Q: The target is a DUF6318 family protein from an unclassified Arthrobacter.

Target sequence: MAPSPSVAPTPASRTNPAANLPVPELPAAAQDDSEAGLEAFTRYWLELLAYSYEANDLVPLMQHSDPTCTFCQDAATAMAQVYQVGWVSSGAITLTSFTTEFIADQNGVYTAEITTTQGEIFYFSGEGWLGSSESKPDTPHTITARHTGDEWQMIDYTTPVPAALGSSSPGTSPGTAPAEGNQ

Starting minibinder: NEKYVAPFEKEAKIVAYREVIIRLKKGKYDIERLRALIKAVKESEGISPEFAEKAKKLEAAFKKLEKAKSEEEKKKYAKQIIKLLRELIEILKR

Backbone model:
Amino acid sequence: MAPSPSVAPTPASRTNPAANLPVPELPAAAQDDSEAGLEAFTRYWLELLAYSYEANDLVPLMQHSDPTCTFCQDAATAMAQVYQVGWVSSGAITLTSFTTEFIADQNGVYTAEITTTQGEIFYFSGEGWLGSSESKPDTPHTITARHTGDEWQMIDYTTPVPAALGSSSPGTSPGTAPAEGNQ
Amino acid sequence: NEKYVAPFEKEAKIVAYREVIIRLKKGKYDIERLRALIKAVKESEGISPEFAEKAKKLEAAFKKLEKAKSEEEKKKYAKQIIKLLRELIEILKR
Repeated sequence: MAPSPSVAPTPASRTNPAANLPVPELPAAAQDDSEAGLEAFTRYWLELLAYSYEANDLVPLMQHSDPTCTFCQDAATAMAQVYQVGWVSSGAITLTSFTTEFIADQNGVYTAEITTTQGEIFYFSGEGWLGSSESKPDTPHTITARHTGDEWQMIDYTTPVPAALGSSSPGTSPGTAPAEGNQ
Repeated sequence: NEKYVAPFEKEAKIVAYREVIIRLKKGKYDIERLRALIKAVKESEGISPEFAEKAKKLEAAFKKLEKAKSEEEKKKYAKQIIKLLRELIEILKR
């Protein structure tokens, strides 16, 4: 019997980058041109984002995003910089609230106000542990999206710069090095 | 709307600086990698006047490391580079 082409996924760890992570699959509910469909799509898109960080693979995210997505372009730039020297293990990005009037503008664009949590992000290199980004509770974002008739596409994903910044400040330390070489 | 923050915006810089710190502490003085880091720090001088001041000192310490002839001199300037990179990281974390 010919060998299976599939290879077991390897999550990112202190000793190696992730490999062969499964790409999140688009749920049927996320395809509906409806408020519930937009919410399901937003949840899926956030799942793709976390996948992209750990897999170093923005292709699925970009396939479900408008080419003009500024957030997507900035993420690609930052990821390229990190992956030049190391790799990433990303916590989940979870949709915690979703609110929309579900009224398209003149270009068919819908807007939603959402909140998310972001699990801690760890940075590793062959030279050693490079630190982490603390988990972020309930962070507000504004999203814009369009339905093409077949699927939703994210146009933009924006996080306001808060007046009460400091989230990546002194409470966060590289001292939380993973002691284990596995996961 | 306020300006929005991309993921990893400051973290990508912090990670790059820490990787160089680790290499320098191990006595790995890869001049081309250091030069690339110095260039990136100089391109980020717009972050603040404090950042720009330390970036200039960092570049000066790198030039001294580049011309150092003894292992004692290399260690001396590597320590200065490490200190300045840690200070730049602290500015980025604010």

A: All the structures and binding outcomes discussed here are computed predictions rather than measurements.

Q: I'm thinking about E11P for the binder. Is it worth it?

A: Probably not; binding is predicted to fall. Proline still rests against the target's Y123, as glutamate does, but the binder shifts and its P7 loses contact with target A75. Position 11 lies in the first helix, which proline may distort because it cannot donate a backbone hydrogen bond. The starting design remains the template.

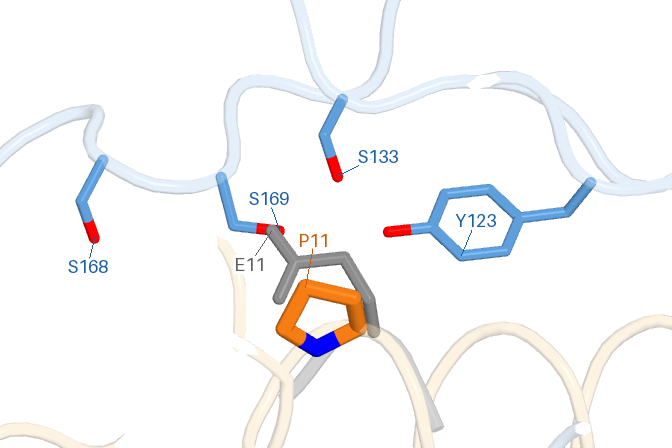
E11P is shown near target Y123 and S133, with the old side chain gray, the new one orange and target residues blue. Throughout, dashed lines are the polar contacts of just the one model drawn; the text goes by what most predictions agree on, which may be fewer bonds.

Q: Can I order Y4F, K10F and R23H without worrying about losing binding?

A: No, predicted binding drops sharply. In the template, the binder's loop residue Y4 lies against target T158, K10 grazes target S168, and R23 forms a salt bridge with target E127. The variant cannot be placed reliably. Mostly neutral histidine would probably give up that bridge, though any of the three mutations could contribute.

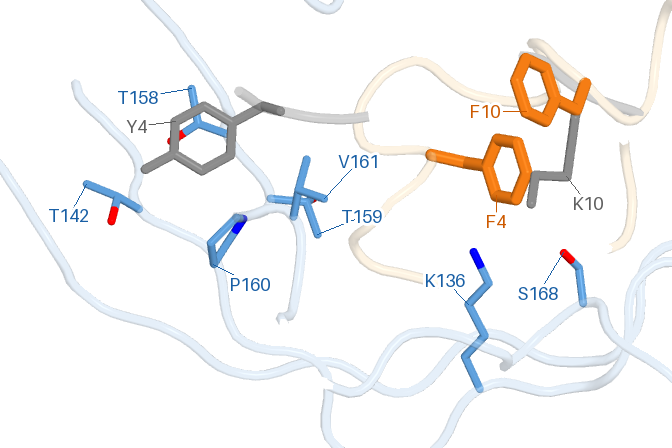
Y4F and K10F are overlaid on the template's pose near target T158, V161 and S168.

Q: True or false: relative to the template, Y4E, F8Q and A12V would favor binding.

A: False; they are predicted to weaken it. Binder F8 nestles among the target's Y53, A78, M79, I121 and Y123, a largely hydrophobic patch where polar glutamine finds no lasting contact. Position 4 trades target T158 for H141, while V12 keeps target A78 and Q81. The binder also shifts, costing its A6 and P7 contacts. Lost hydrophobic packing is a plausible cause.

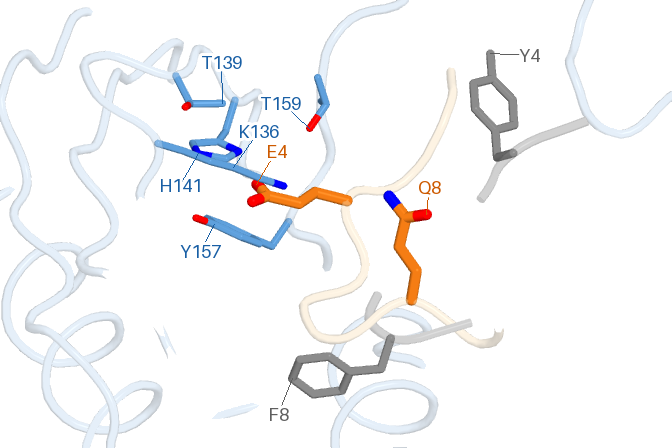
Y4E and F8Q appear near target T139, H141 and Y157, with the old binder overlaid on the new pose.

Q: For the E2D, E11R and I22T variant, which way does binding move?

A: Downward, in the prediction. Binder R11 keeps target Y123 and adds a hydrogen bond to the target's S132 backbone, but the smaller T22 loses target E127, and D2 loses a faint loop contact. As the binder shifts, its K3 gains a salt bridge with target D74 while its Y4, A6 and P7 lose contacts. The gains apparently fail to cover the losses.

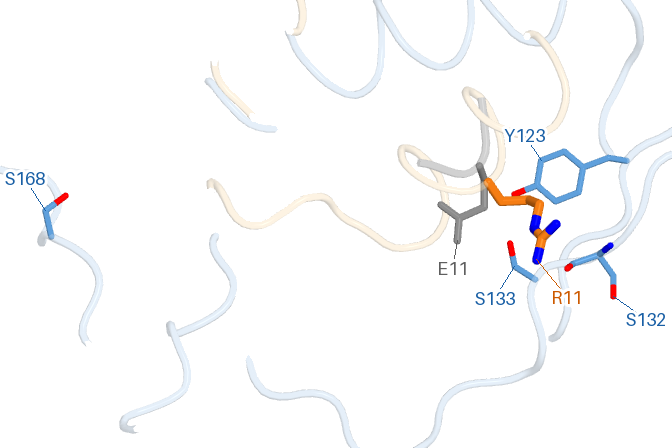
E11R is shown with target Y123, S132, S133 and S168.

Q: Would R18Y be worth making?

A: Probably not; a large loss of binding is predicted. From the first helix, binder R18 hydrogen-bonds to the backbone of target L130 and lies against both L130 and P174. With tyrosine, no dependable binding arrangement emerges. This lone mutation suggests that a rigid ring cannot replace arginine's flexible reach and hydrogen-bonding tip.

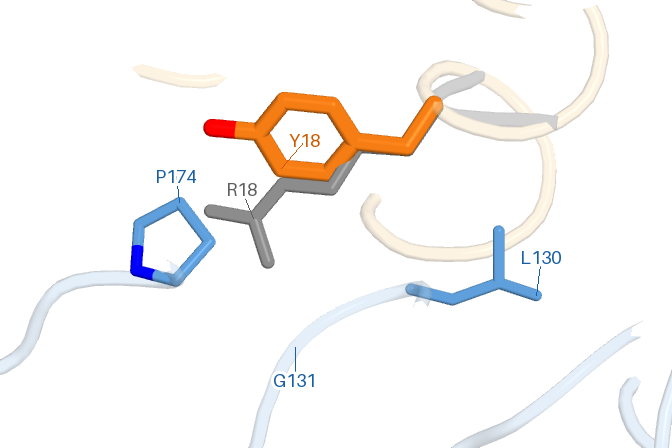
R18Y is overlaid on the template's pose beside target L130, G131 and P174.

Q: Can I order A12F, R18A and K93L and expect to keep binding?

A: No, modelled binding falls steeply, and the binder's placement becomes uncertain. Alanine cannot make R18's hydrogen bond to the target, and phenylalanine may crowd the spot where binder A12 meets target A78 and Q81. Binder K93, in the fourth helix, only skims the target, so it seems a less likely cause.

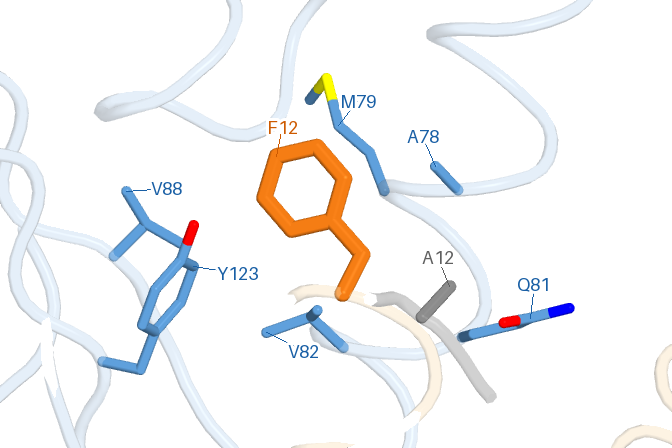
A12F is shown among target A78, M79, Q81 and V82.

Q: True or false: K3Y, P7F and R18I would improve on the template.

A: False; weaker binding is expected. Binder P7 sits against target Y53, F71 and A75, whereas F7 has no stable partner in the shifted complex. I18 still touches target L130 but lacks the backbone hydrogen bond, Y3 stays peripheral, and binder A6 loses target D74. The changes at either 7 or 18 could account for the decline.

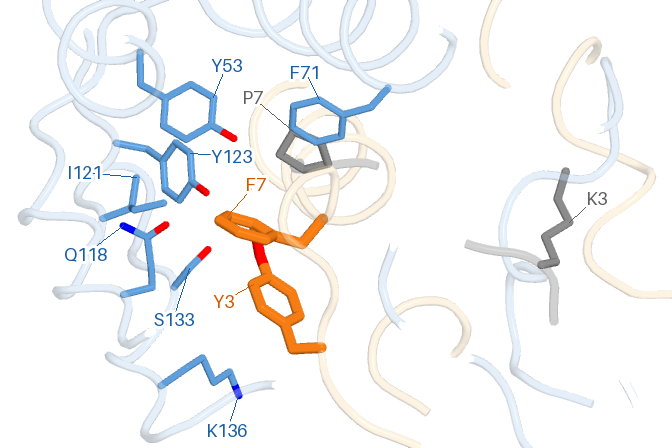
P7F and K3Y are shown with target Y53, F71, I121 and Y123.

Q: What direction does binding take with Y4N, E11M and K26Y?

A: Sharply downward, by prediction, with no reliable pose. In the template, binder Y4 and E11 touch target T158 and Y123 respectively, while K26 holds target E127 through a salt bridge and a backbone hydrogen bond. Removing that positive charge may matter, but its effect isn't isolated.

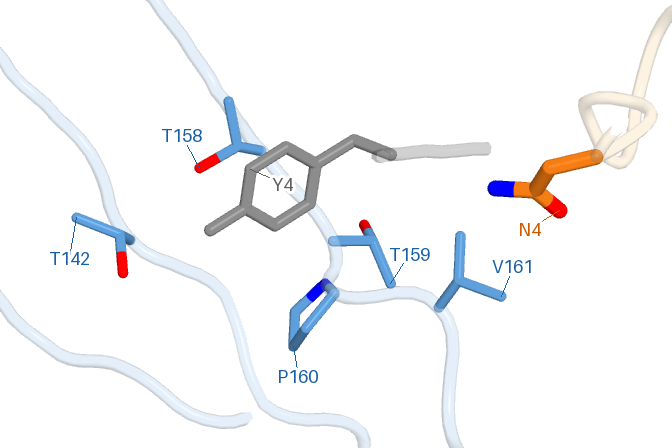
Y4N is overlaid on the template's pose near target T158, T159 and V161.

Q: I'm considering V5I, F8I and A16S. Are they worth it?

A: Probably, yes. A gain in binding is predicted. In the first helix, A16 only brushes target V85, whereas serine's hydroxyl hydrogen-bonds to target Q81. I8 stays hydrophobic, keeping target A78 and M79 and adding D74, though it leaves Y53, I121 and Y123. The binder shifts: its Y4, I5 and P7 lose contacts, and its E9 comes up against the similarly charged target D74. The new hydrogen bond and repacking may outweigh those costs, but no single mutation can take the credit. This variant becomes the template.

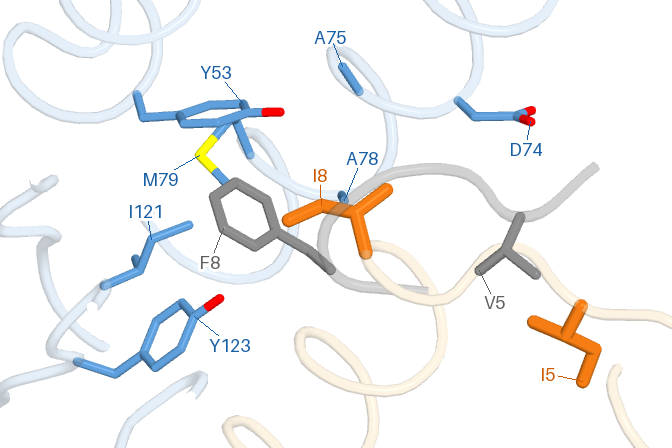
F8I and V5I are shown with target Y53, D74, A78 and M79.

Q: Can I add E9V, R18P and R33Q without losing binding?

A: No, binding is expected to drop greatly, and no trustworthy pose emerges. E9V would remove the repulsion with target D74, and binder R33, in the second helix, hardly reaches target V85. R18P is the likeliest culprit, since it removes the hydrogen bond to target L130 and could kink the first helix.

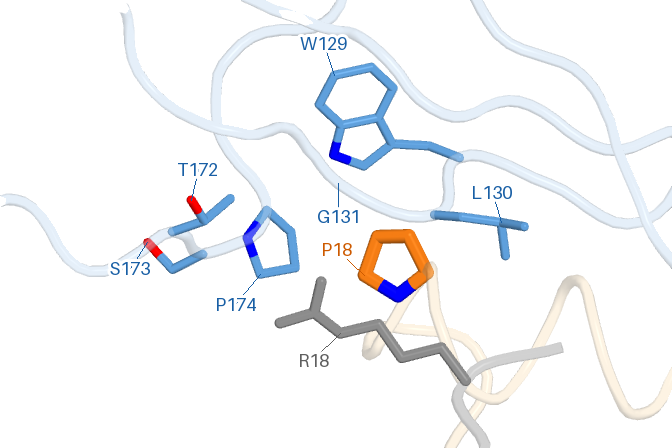
R18P is overlaid on the template's pose near target W129, L130 and G131.

Q: True or false: I8T, A12K and E19L would favor binding.

A: False; predicted binding is much weaker, and the variant has no clear placement. Threonine makes position 8 more polar beside target A78 and M79, lysine brings bulk and charge toward target A78 and Q81, and leucine replaces a glutamate lying against target V85 and L130. Their effects can't be separated.

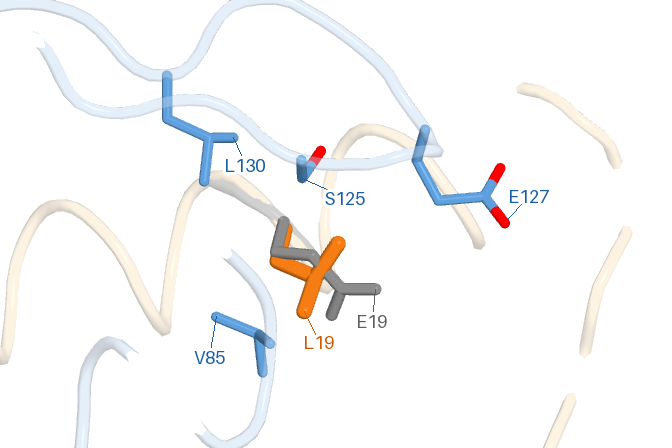
E19L is overlaid on the template's pose beside target V85, S125, E127 and L130.

Q: For K13Q, what is the direction of any change?

A: Upward: binding is predicted to improve. This first-helix position loses its positive charge, but both lysine and glutamine only graze target Q81, so the contacts don't explain the gain. K13Q joins the template.

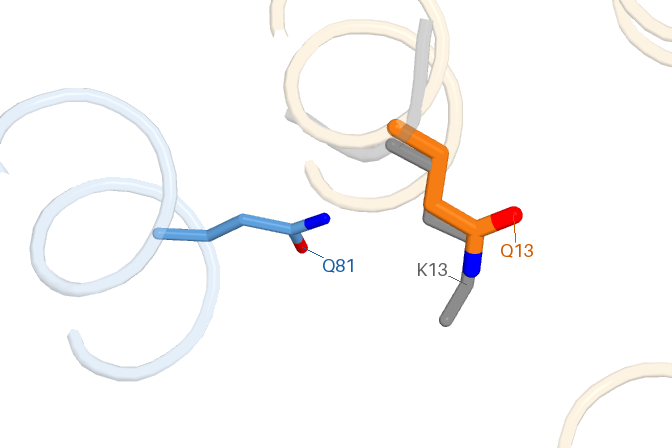
K13Q is shown beside target Q81.

Q: Is K26R worth a try?

A: Probably not; computed binding falls a long way. Binder K26 engages both the side chain and the backbone of target E127. Arginine keeps the charge, yet the variant cannot be positioned with confidence. Charge alone therefore seems insufficient, and lysine's length and compact tip may suit this spot better.

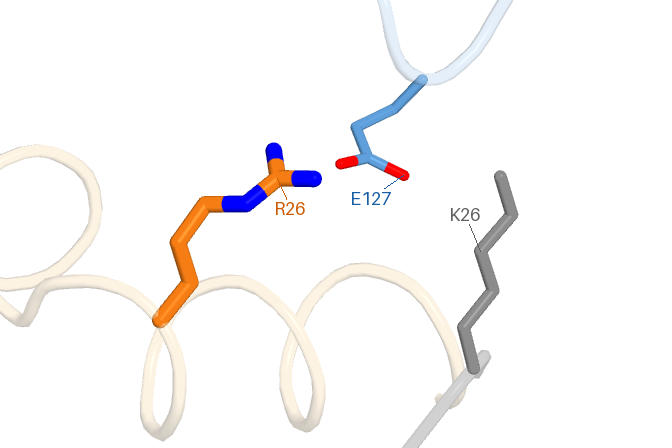
K26R is overlaid on the template's pose beside target E127.

Q: Is it safe for binding to order E9D, A12E and E19Q?

A: No, a large drop is predicted, with the pose unresolved. Aspartate keeps a negative charge near target D74, and glutamine neutralizes the side chain facing target V85 and L130. Glutamate at 12 may be too large and polar for alanine's place against target A78, though the other mutations could share the blame.

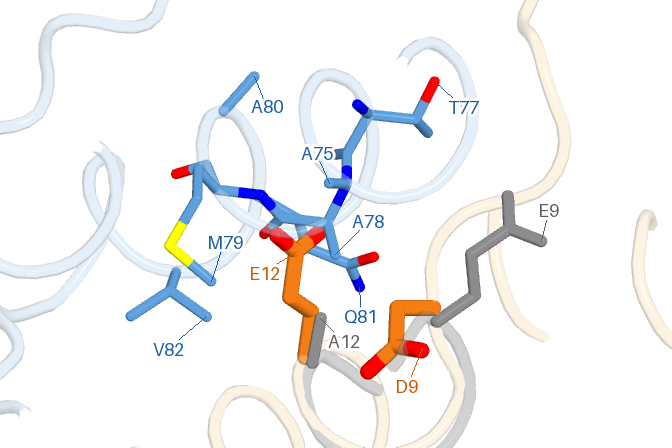
A12E and E9D are overlaid on the template's pose near target T77, A78 and Q81.

Q: True or false: A12Y, E19M and R23Y would strengthen binding.

A: False; they are predicted to weaken it greatly, leaving no convincing pose. R23Y removes a salt bridge to target E127, E19M alters the contact with target V85 and L130, and A12Y again points a large side chain at the target's helix. Both crowding and lost charge pairing are plausible.

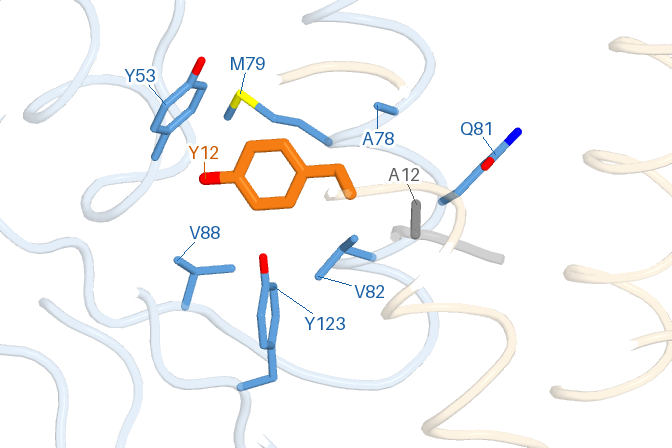
A12Y is shown among target A78, M79, Q81 and V82.

Q: Which way does binding go with A6S, I22L and A40T?

A: Upward: modelled binding improves. Binder L22 keeps isoleucine's contact with target E127 and also reaches G128, perhaps because its different branching fits better. S6 still rests on target D74, and T40, in the second helix, now brushes target Q81. Binder E19 also comes near target E127, a possible repulsion. The gain belongs to the three mutations together, and all are kept.

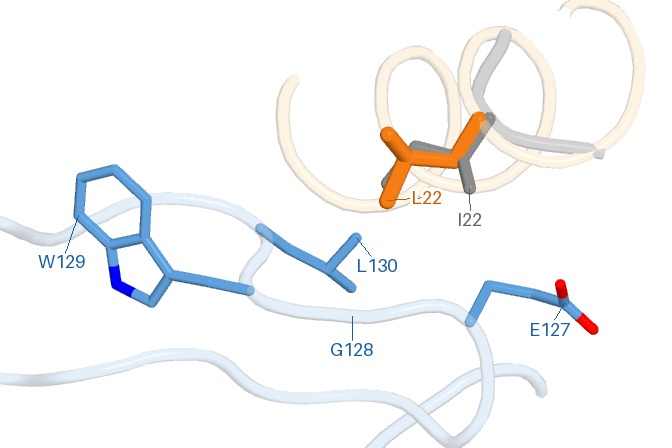
I22L is shown with target E127, G128, W129 and L130.

Q: Which design comes out best overall?

A: That one, carrying V5I, A6S, F8I, K13Q, A16S, I22L and A40T. It is predicted to bind far better than the start, with a confidently modelled interface.

Its sequence is: NEKYISPIEKEAQIVSYREVILRLKKGKYDIERLRALIKTVKESEGISPEFAEKAKKLEAAFKKLEKAKSEEEKKKYAKQIIKLLRELIEILKR

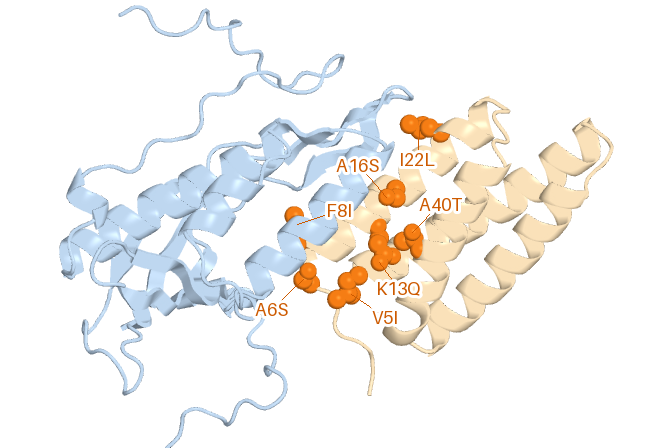
The whole final complex is shown with the target pale blue, the binder pale orange and side chains that differ from the start as orange spheres.

Q: So what does this target want from a binder?

A: The predictions favor an interface carried mainly by the binder's first helix. At one end, they favor a hydrophobic residue at 8 against target Y53, A78 and M79, and a small alanine at 12 against target A78 and Q81. In the middle, binder E11, V15 and E19 cover target V82, V85, Y123 and L130, while a small polar S16 hydrogen-bonds to target Q81 and the long R18 reaches the target's L130 backbone. At the far end, binder L22 supplies packing, and the positive R23, K26 and K28 pair with target E127.

The clearest things to avoid, from single mutations, are proline at 11, tyrosine at 18 and even the conservative arginine at 26. Combined mutations also argue, less directly, against polar residues at 8, larger ones at 12, and replacing the binder's R18, E19 or R23.